The target is a Crp/Fnr family transcriptional regulator from Lachnospiraceae.

Target sequence: MKEECRMDRIVSTLKSSVLCKNMSDEQIENFVKTSIISKRFYKKGSIVFHENDKPTKLYLLMEGKVSICKDTMSGRKILITEITRSGDIFGEVYLYMQVDKYNLYSVVQENSQILEFTSDLFDMKEGRLEPSHVIVFQNILTLFAQKAYFMNMKLQVLSSGNLRQCLVRFLLNQQKNSNIIQLFMTREALADYLNVARQSLSRELSALQEEGLISVSGKKITILQQEQLEEYL

Starting minibinder: ETRKEALKEIAEFLEENSKDGDFDNLSGKDLKELLKKLAKLVAPLEEELKGPSVDFTEVFGESSGFKSLRDFYDWLKENA

The two are predicted to dock like this:
């Protein structure tokens, strides 16, 4: 009974995670039973992994908030990213680079519950014997491939010049065999993607529309003057 | 530059360790090496692009991205 309650919470968290994407409760339960997993509590301000520690674990946030940070030589703290959603993983990039030590550290910003998986979780000997581990491994591969794809695209967009140039590059990248672009993102999300204020994005979209280059209707953007937009590239 | 070299290295790795684009038969050792190469590509990008974790669903929708390693390989060839 107590073990079932603990398993239910872990399975529920994993079900919402990238690790267990498209897995049934039974598959996730089998993954948990065949893995070495520690659930750890971290008090606000505690370090999960330190700079210079050897990467040996994959971490998953059940509850709380974790920051990934790097200190400069002058002692200033640089925030690399934050992990705020239940089911999100961290520490995976250094773990899979197979380097000897972290060059950054992780700190909990509020009391947190974290699942920790040992590096032998993805021992292919066990993966050959455990179908659920194969699925998790494939999900991680897909995650890294998607990270590479989308981050490379974002870098291309952000290096295009001024806001109009970045926005035009983004829109033309979203274009396929049609002059109609259906966005899945909010204006807030697009502004964050472009590293601009929401109002700046709105003004630029309005300007492109007033110039007759695009038409905007909610999340649908129609390209009206393909060749003129391409001049910004 | 360094990114294009990394993309090319990953494409060559996939080509060398598959048969006629059949990436489903990569060995566990090859998959682990692929993950290592991807991690090495991703690490500097995450540092350079600083900020919250990328939410691919929020930016590109659930149907975006790659459905197979073949799709990823094709993308690598275009961008390497």
């Amino acid at each position: 009974m107590k073990e079932e309650c603990r398993m239910d919470r872990i399975v529920s968290t994993l079900k919402s995670s990238v690790l267990c994407k498209n897995m049934s409760d039974e598959q996730i339960e089998n993954f948990v039973k065949t893995s070495i997993i520690s659930k750890r509590f971290y008090k606000k301000g505690s370090i999960v992994f330190h700079e210079n520690d050897k990467p040996t674990k994959l971490y998953l946030l059940m509850e709380g908030k974790v920051s990934i940070c790097k200190d400069t030589m002058s002692g200033r703290k640089i925030l690399i990213t934050e992990i705020t959603r239940s089911g999100d993983i961290f520490g995976e990039v250094y773990l899979y680079m197979q380097v000897d030590k972290y060059n950054l550290y992780s700190v909990v910003q509020e009391n947190s519950q974290i699942l920790e998986f040992t590096s032998d979780l993805f021992d292919m000997k066990e993966g050959r014997l455990e179908p659920s581990h194969v699925i998790v491994f494939q999900n991680i591969l897909t995650l890294f491939a998607q990270k590479a794809y989308f981050m490379n695209m974002k870098l291309q967009v952000l290096s295009s010049g001024n806001l109009r140039q970045c926005l035009v590059r983004f829109l033309l990248n979203q274009q396929k065999n049609s002059n109609i672009i259906q966005l899945f993102m909010t204006r807030e999300a697009l502004a964050d993607y472009l590293n601009v204020a929401r109002q700046s994005l709105s003004r630029e979209l309005s300007a492109l529309q007033e110039e007759g280059l695009i038409s905007v209707s909610g999340k649908k953007i129609t390209i009206l003057q393909q060749e003129q937009l391409e001049e910004y590239l | 530059e360094t990114r294009k070299e990394a993309l090319k290295e990953i494409a060559e790795f996939l080509e060398e360790n598959s048969k006629d684009g059949d990436f489903d038969n990569l060995s566990g050792k090859d998959l682990k090496e692929l993950l290592k190469k991807l991690a090495k590509l991703v690490a500097p990008l995450e540092e350079e692009l600083k900020g919250p974790s990328v939410d691919f669903t929020e930016v590109f929708g659930e149907s975006s991205g790659f459905k197979s390693l073949r799709d990823f390989y094709d993308w690598l060839k275009e961008n390497a």

Every structure and every effect on binding described here comes from computational prediction, not from measurement.

The first trial makes the swap E48W in the binder's second helix, where Glu48 rests against target Leu155. It is predicted to be severely damaging, so the starting design remains the reference, the best design so far. The binder can no longer be placed reliably on the target, leaving no contacts to explain why.

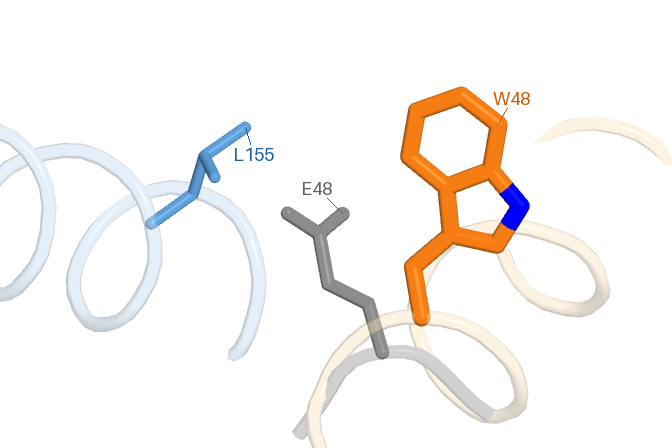
E48W beside target Leu155, with the old side chain in gray, the new one in orange and the target in blue. In every panel, a dashed line is a polar contact in that particular model; some don't hold up in repeat predictions, and the text doesn't count them.

Trial 2, L35F, alters a second-helix leucine nestled among target Tyr96, Phe137, Ile140, Leu141 and Phe144. The variant scores far below the reference. Phenylalanine meets the same neighbors, so lost contacts are no explanation; this hydrophobic pocket may have too little room for a rigid ring.

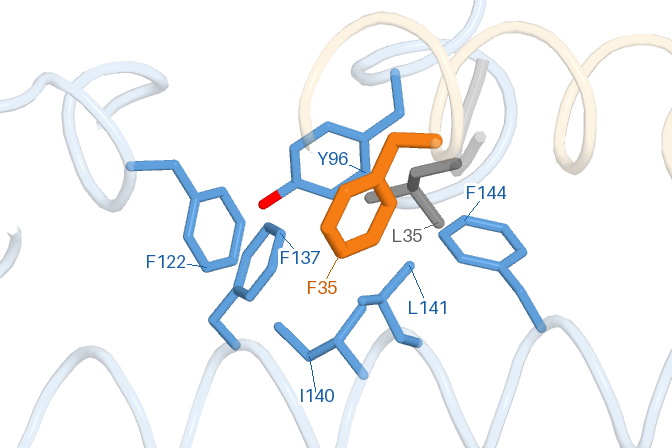
L35F among target Tyr96, Phe137, Ile140, Leu141 and Phe144.

Trial 3 makes P52S in the loop after the second helix, where the proline has no lasting contact with the target. The swap is predicted to be helpful, and this design becomes the reference. Ser52 forms a backbone hydrogen bond with target Lys154, while binder Leu45 and Phe66 pick up target Asn152 and Gln146, respectively. Removing the proline ring probably lets the loop settle against the target.

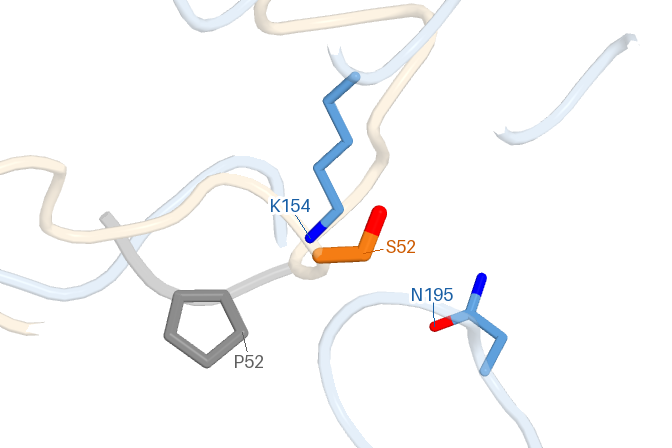
P52S near target Lys154 and Asn195, with the old binder overlaid on the new pose.

Trial 4 pairs S52Q, at the serine bonded to target Lys154, with F56M, at a third-helix ring lying on target Gln146, Lys147 and Phe150. Together they are predicted to be neutral, and neither is kept. Gln52 retains the backbone bond and adds a hydrogen bond to target Asn195, whereas Met56 holds only Phe150. Gain and loss may cancel, or both may be minor.

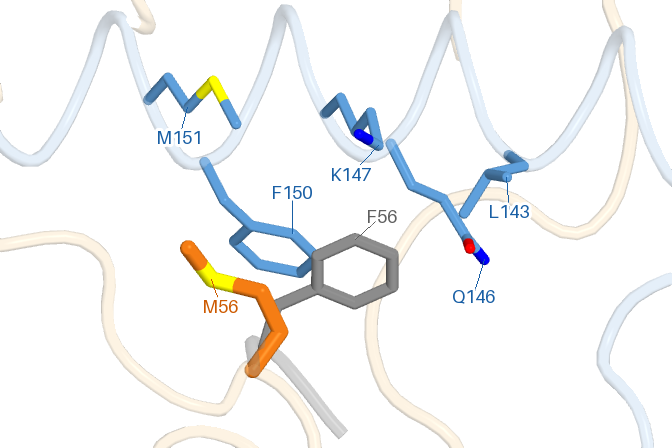
F56M beside target Gln146, Lys147 and Phe150.

In trial 5, L45Q and L49S replace second-helix leucines that share target Met151, the former also touching Asn152 and the latter Lys154. The pair is predicted to be harmful. Gln45 still reaches Met151, but Ser49 only grazes target Ile80, and the salt bridge from binder Glu47 to target Lys70 disappears. Thinner hydrophobic cover over Met151 is a likely cause, though the swaps cannot be separated.

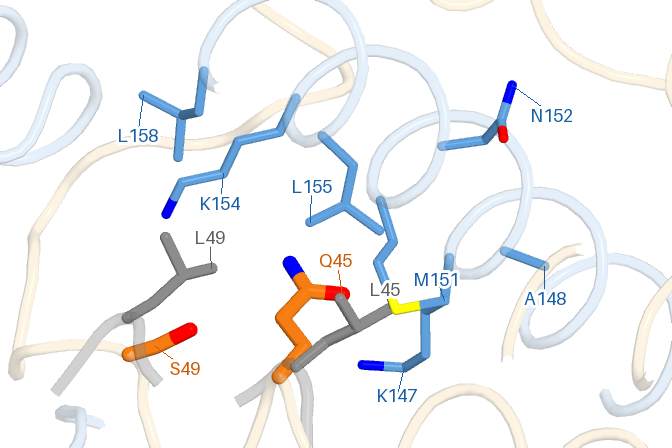
L45Q and L49S facing target Met151, Asn152, Lys154 and Leu155.

Trial 6 combines L41F and E46R on the same helix. Leu41 touches target Ala148; Glu46 lies on target Met151 and forms a salt bridge with Lys147, but sits near the like-charged Glu92. The result scores level with the reference, which stays. Phe41 adds target Asn152, and Arg46 moves onto target Val93. Relief of the repulsion may offset the lost salt bridge.

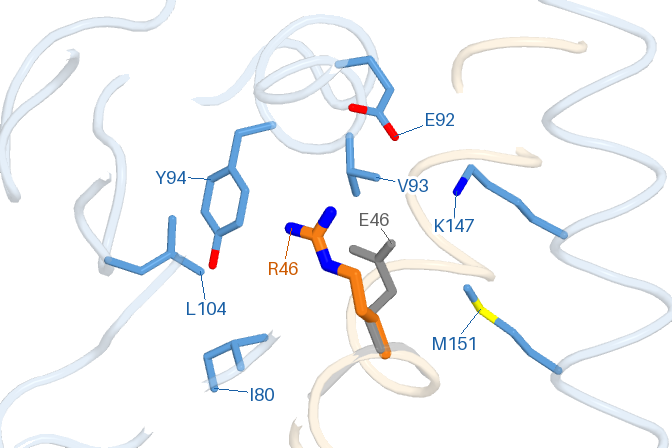
E46R near target Glu92, Val93, Lys147 and Met151.

Trial 7 brings K50E, at a loop residue resting on target Ile78, and F56Q, at the ring on target Gln146, Lys147 and Phe150. These are predicted to be tolerated but are not carried forward. Glu50 still touches Ile78 and Gln56 keeps only Phe150, suggesting that neither the positive charge nor the ring is essential here.

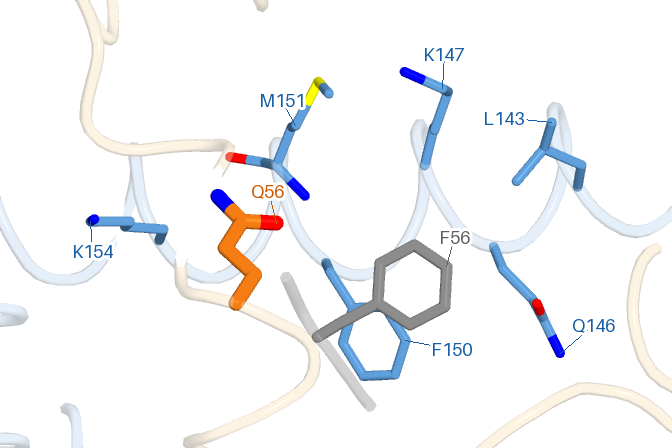
F56Q alongside target Gln146, Lys147 and Phe150.

Trial 8 makes V42E, G65M and F66W. Val42, in the second helix, sits against target Lys147 and Ala148; in the loop after the third helix, Gly65 brushes target Phe150, and Phe66 lies on target Tyr149 with a backbone hydrogen bond to Gln146. The set is predicted to be strongly deleterious, and no dependable binding arrangement emerges. Burying a carboxylate at position 42 could be responsible, but so could either bulkier loop residue.

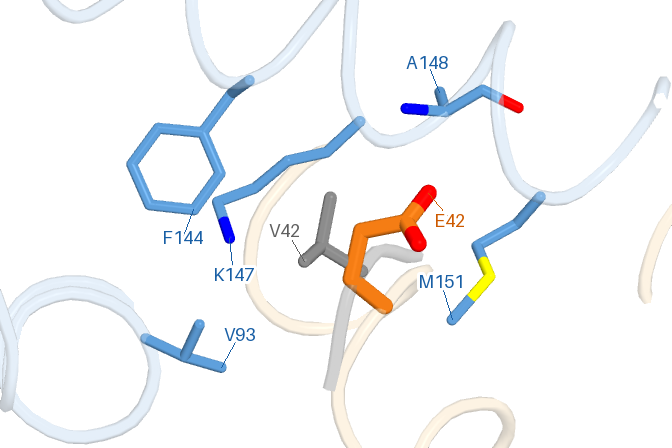
V42E amid target Val93, Phe144, Lys147 and Ala148.

In trial 9, A39P changes an alanine tucked against target Tyr96, Met97 and Phe144, and K50R changes the lysine on target Ile78. This design scores far below the reference, and its position on the target is uncertain. Proline is the likelier culprit, since it interrupts backbone hydrogen bonding within the second helix, but it is not tested alone.

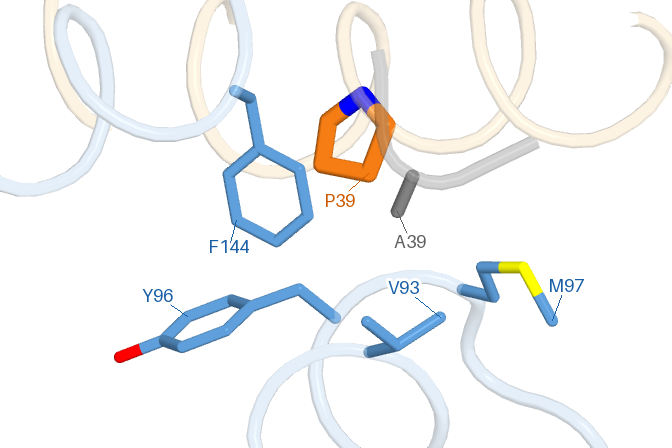
A39P next to target Val93, Tyr96, Met97 and Phe144.

Trial 10 introduces R3V, F56Y and F60A. Arg3, in the first helix, hydrogen-bonds to target Asn152. In the third, Phe56 lies on target Gln146, Lys147 and Phe150, and Phe60 sits among target Phe150, Met153, Phe170, Gln174 and Tyr193. The combination is predicted to be damaging. Val3 touches Asn152 without the bond, Tyr56 trades Gln146 for target Met151, and Ala60 reaches only Gln146. Emptying the largely aromatic pocket around position 60 plausibly costs most.

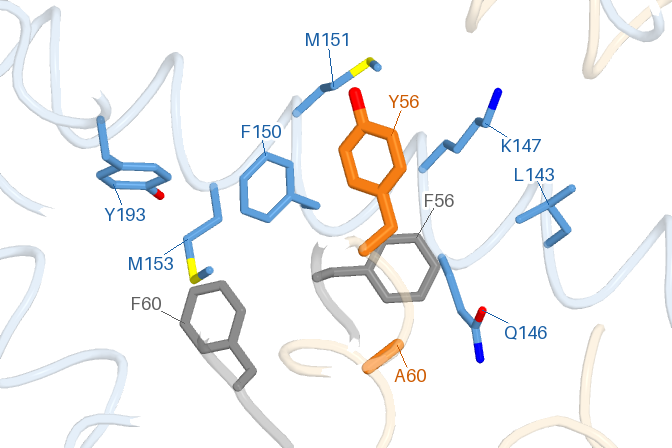
F56Y and F60A with target Gln146, Lys147, Phe150, Met153 and Tyr193.

Trial 11 joins L49S, at the leucine on target Met151 and Lys154, with G51S, at a loop glycine whose backbone hydrogen-bonds to that of target Leu79 and Ile80. The variant scores below the reference. Ser49 bonds to the Leu79 backbone instead, while Ser51 loses the pairing and merely skims Ile80. Both designs with Ser49 fall short, hinting that the leucine matters, although each carries another swap.

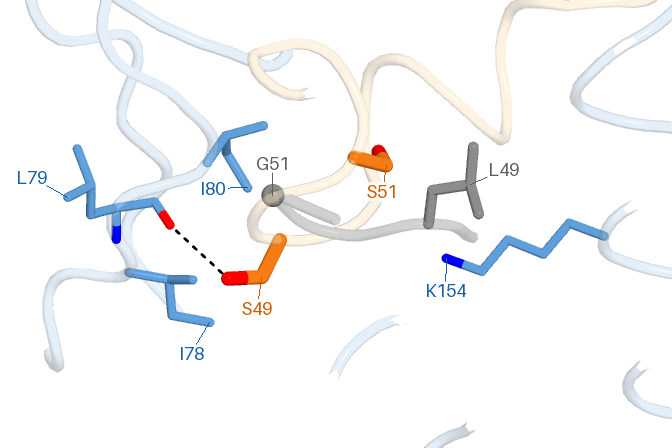
L49S and G51S near target Leu79, Ile80 and Lys154, with the old binder overlaid on the new pose.

Trial 12 tries L35I, in the target pocket lined by Tyr96, Phe137 and Phe144, with L45R, at the leucine on target Met151 and Asn152. The predicted effect is harmful. The binder shifts, and while Ile35 keeps the same pocket partners, Arg45 finds no stable partner. Lost packing on Met151 may be the reason, though a β-branched residue at 35 could also fit the helix poorly.

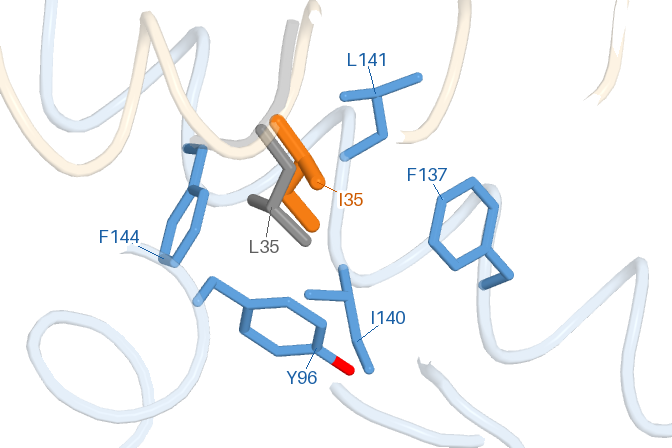
L35I among target Tyr96, Phe137, Ile140, Leu141 and Phe144.

Trial 13 makes A6R, at a first-helix position without persistent target contact, and V42I, at the valine against target Lys147 and Ala148. The pair is predicted to be beneficial, and both swaps enter the reference. Arg6 still has no steady partner, whereas Ile42 extends its reach to target Val93 and Phe144. Its extra carbon probably fills spare hydrophobic space, though an indirect contribution from Arg6 remains possible.

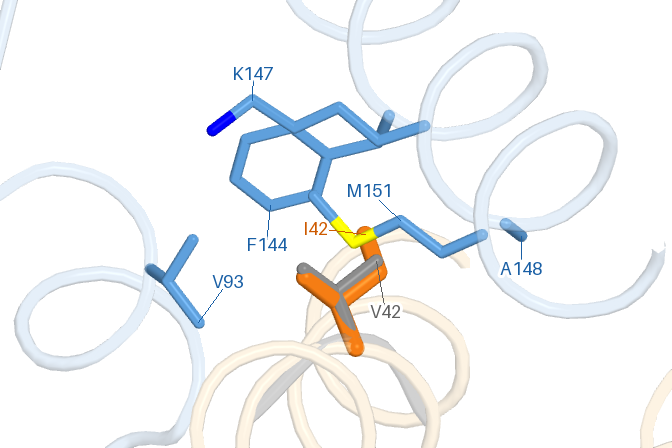
V42I amid target Val93, Phe144, Lys147 and Ala148.

Trial 14 combines L35A, E58V and G65D. Leu35 occupies its hydrophobic pocket, third-helix Glu58 lightly touches target Phe184, Met185 and Ala189, and Gly65 brushes target Phe150. The set is predicted to be harmless, leaving the reference unchanged. Ala35 keeps only target Tyr96 and Phe137, Val58 stays peripheral, and Asp65 forms a salt bridge with target Lys176. That bridge may compensate, or the pocket may not need filling completely.

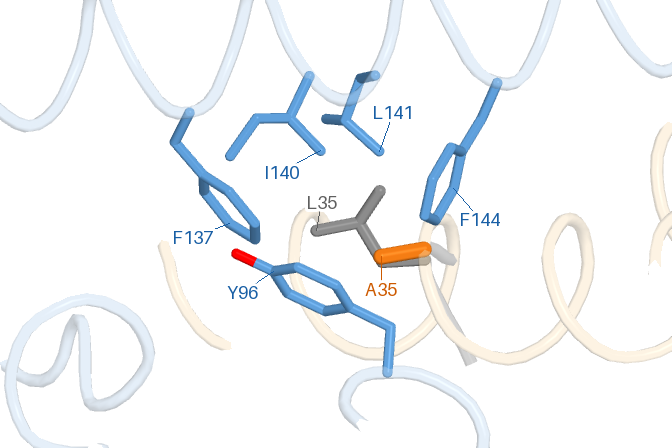
L35A facing target Tyr96, Phe137, Ile140, Leu141 and Phe144.

In trial 15 the swaps are L31M, V59I and F66I. Second-helix Leu31 touches target Phe137, third-helix Val59 meets target Met185 and Tyr193, and Phe66 now lies on target Ala145 and Tyr149. This design scores above the reference and replaces it. Met31 adds target Leu141, Ile59 keeps the same partners, and Ile66 sits against target Gln146 and Tyr149, restoring a backbone hydrogen bond to Gln146 lost in trial 13. Closer fit at several sites seems likely, but no single swap can be credited.

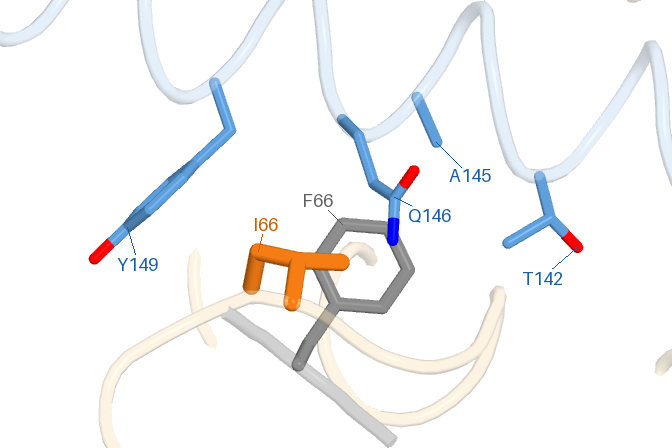
F66I beside target Ala145, Gln146 and Tyr149.

Trial 16 makes T57E, F60A and E62Y in the third helix. Thr57 and Glu62 have no regular target partners, while Phe60 sits among target Phe150, Phe170, Gln174 and Tyr193. The trio is predicted to be advantageous and is carried forward. Glu57 forms a salt bridge with target Arg85, Ala60 only grazes target Gln146, and Tyr62 settles against target Phe150, Phe170, Met185 and Tyr193. The tyrosine appears to take over the vacated pocket, which could explain the contrast with trial 10, where F60A comes without such a replacement.

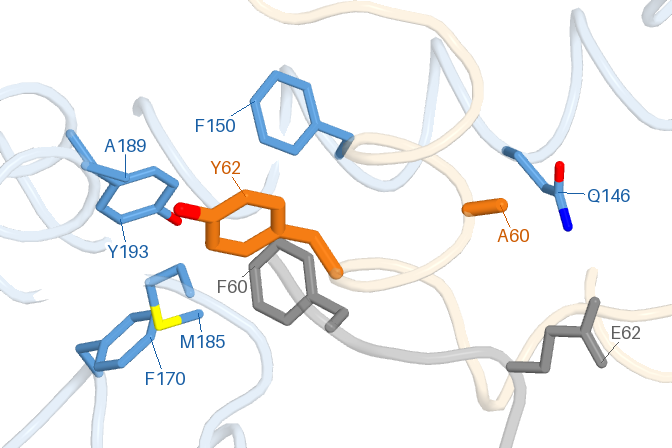
E62Y and F60A with target Phe150, Phe170, Met185 and Tyr193, the old binder overlaid on the new pose.

Trial 17 tests R3V, L35A and D55S. Arg3 hydrogen-bonds to target Asn152 and touches Leu155, Leu35 fills its pocket, and loop residue Asp55 forms a salt bridge with target Arg85 near the like-charged Asp88. The predicted effect is neutral, and the reference stands. Val3 scarcely reaches Asn152, Ala35 again keeps only target Tyr96 and Phe137, and Ser55 still touches Arg85. The trimmed contacts seem dispensable, and at position 55 attraction and repulsion vanish together.

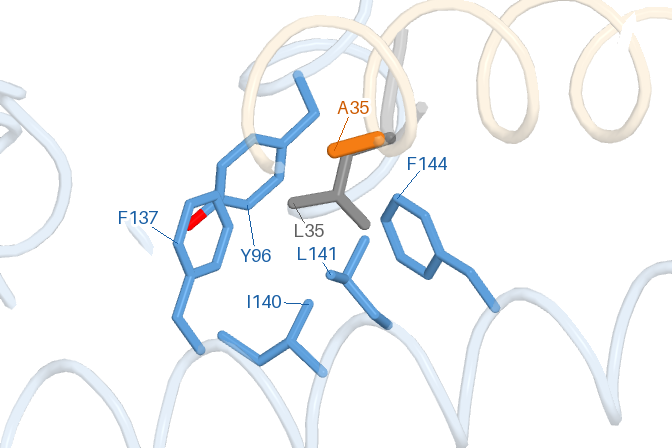
L35A with target Tyr96, Phe137, Ile140, Leu141 and Phe144.

The best design is therefore that of trial 16, carrying A6R, L31M, V42I, P52S, T57E, V59I, F60A, E62Y and F66I. It scores far above the start, with a confidently predicted interface.

Its sequence: ETRKERLKEIAEFLEENSKDGDFDNLSGKDMKELLKKLAKLIAPLEEELKGSSVDFEEIAGYSSGIKSLRDFYDWLKENA

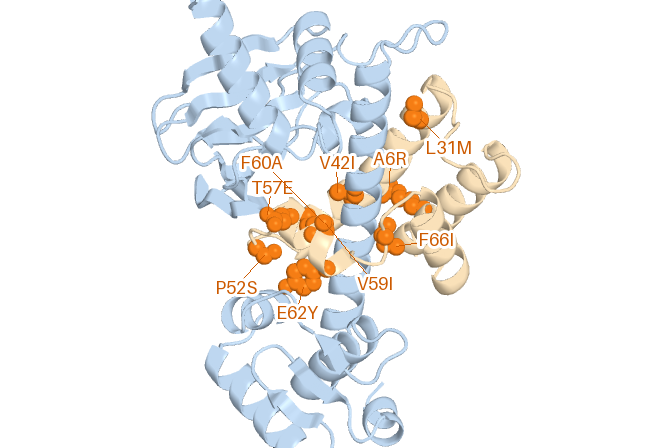
The whole final complex, with the target in pale blue, the binder in pale orange and side chains that differ from the start as orange spheres.

The predictions favor a binder whose second helix lays hydrophobic side chains along the target from Phe137 to Leu155 and across Val93, Tyr96 and Met97. That means methionine at 31, alanine at 39, isoleucine at 42 and leucines at 45 and 49. Position 35 takes leucine and appears to tolerate alanine, but not phenylalanine. The following loop does best with Gly51 paired to the target backbone and Ser52 bonded to target Lys154.

They also favor an aromatic ring against target Phe150, Phe170 and Tyr193, supplied from binder position 60 or, in the best design, by Tyr62. That design adds an acid at 57 facing target Arg85 and isoleucine at 66 against target Gln146 and Tyr149. The clearest things to avoid are Phe35 and Trp48 in the binder, each tested alone. Combined swaps also argue against proline at 39, an acid at 42, polar residues at 45 or 49, serine at 51, and leaving the aromatic pocket empty.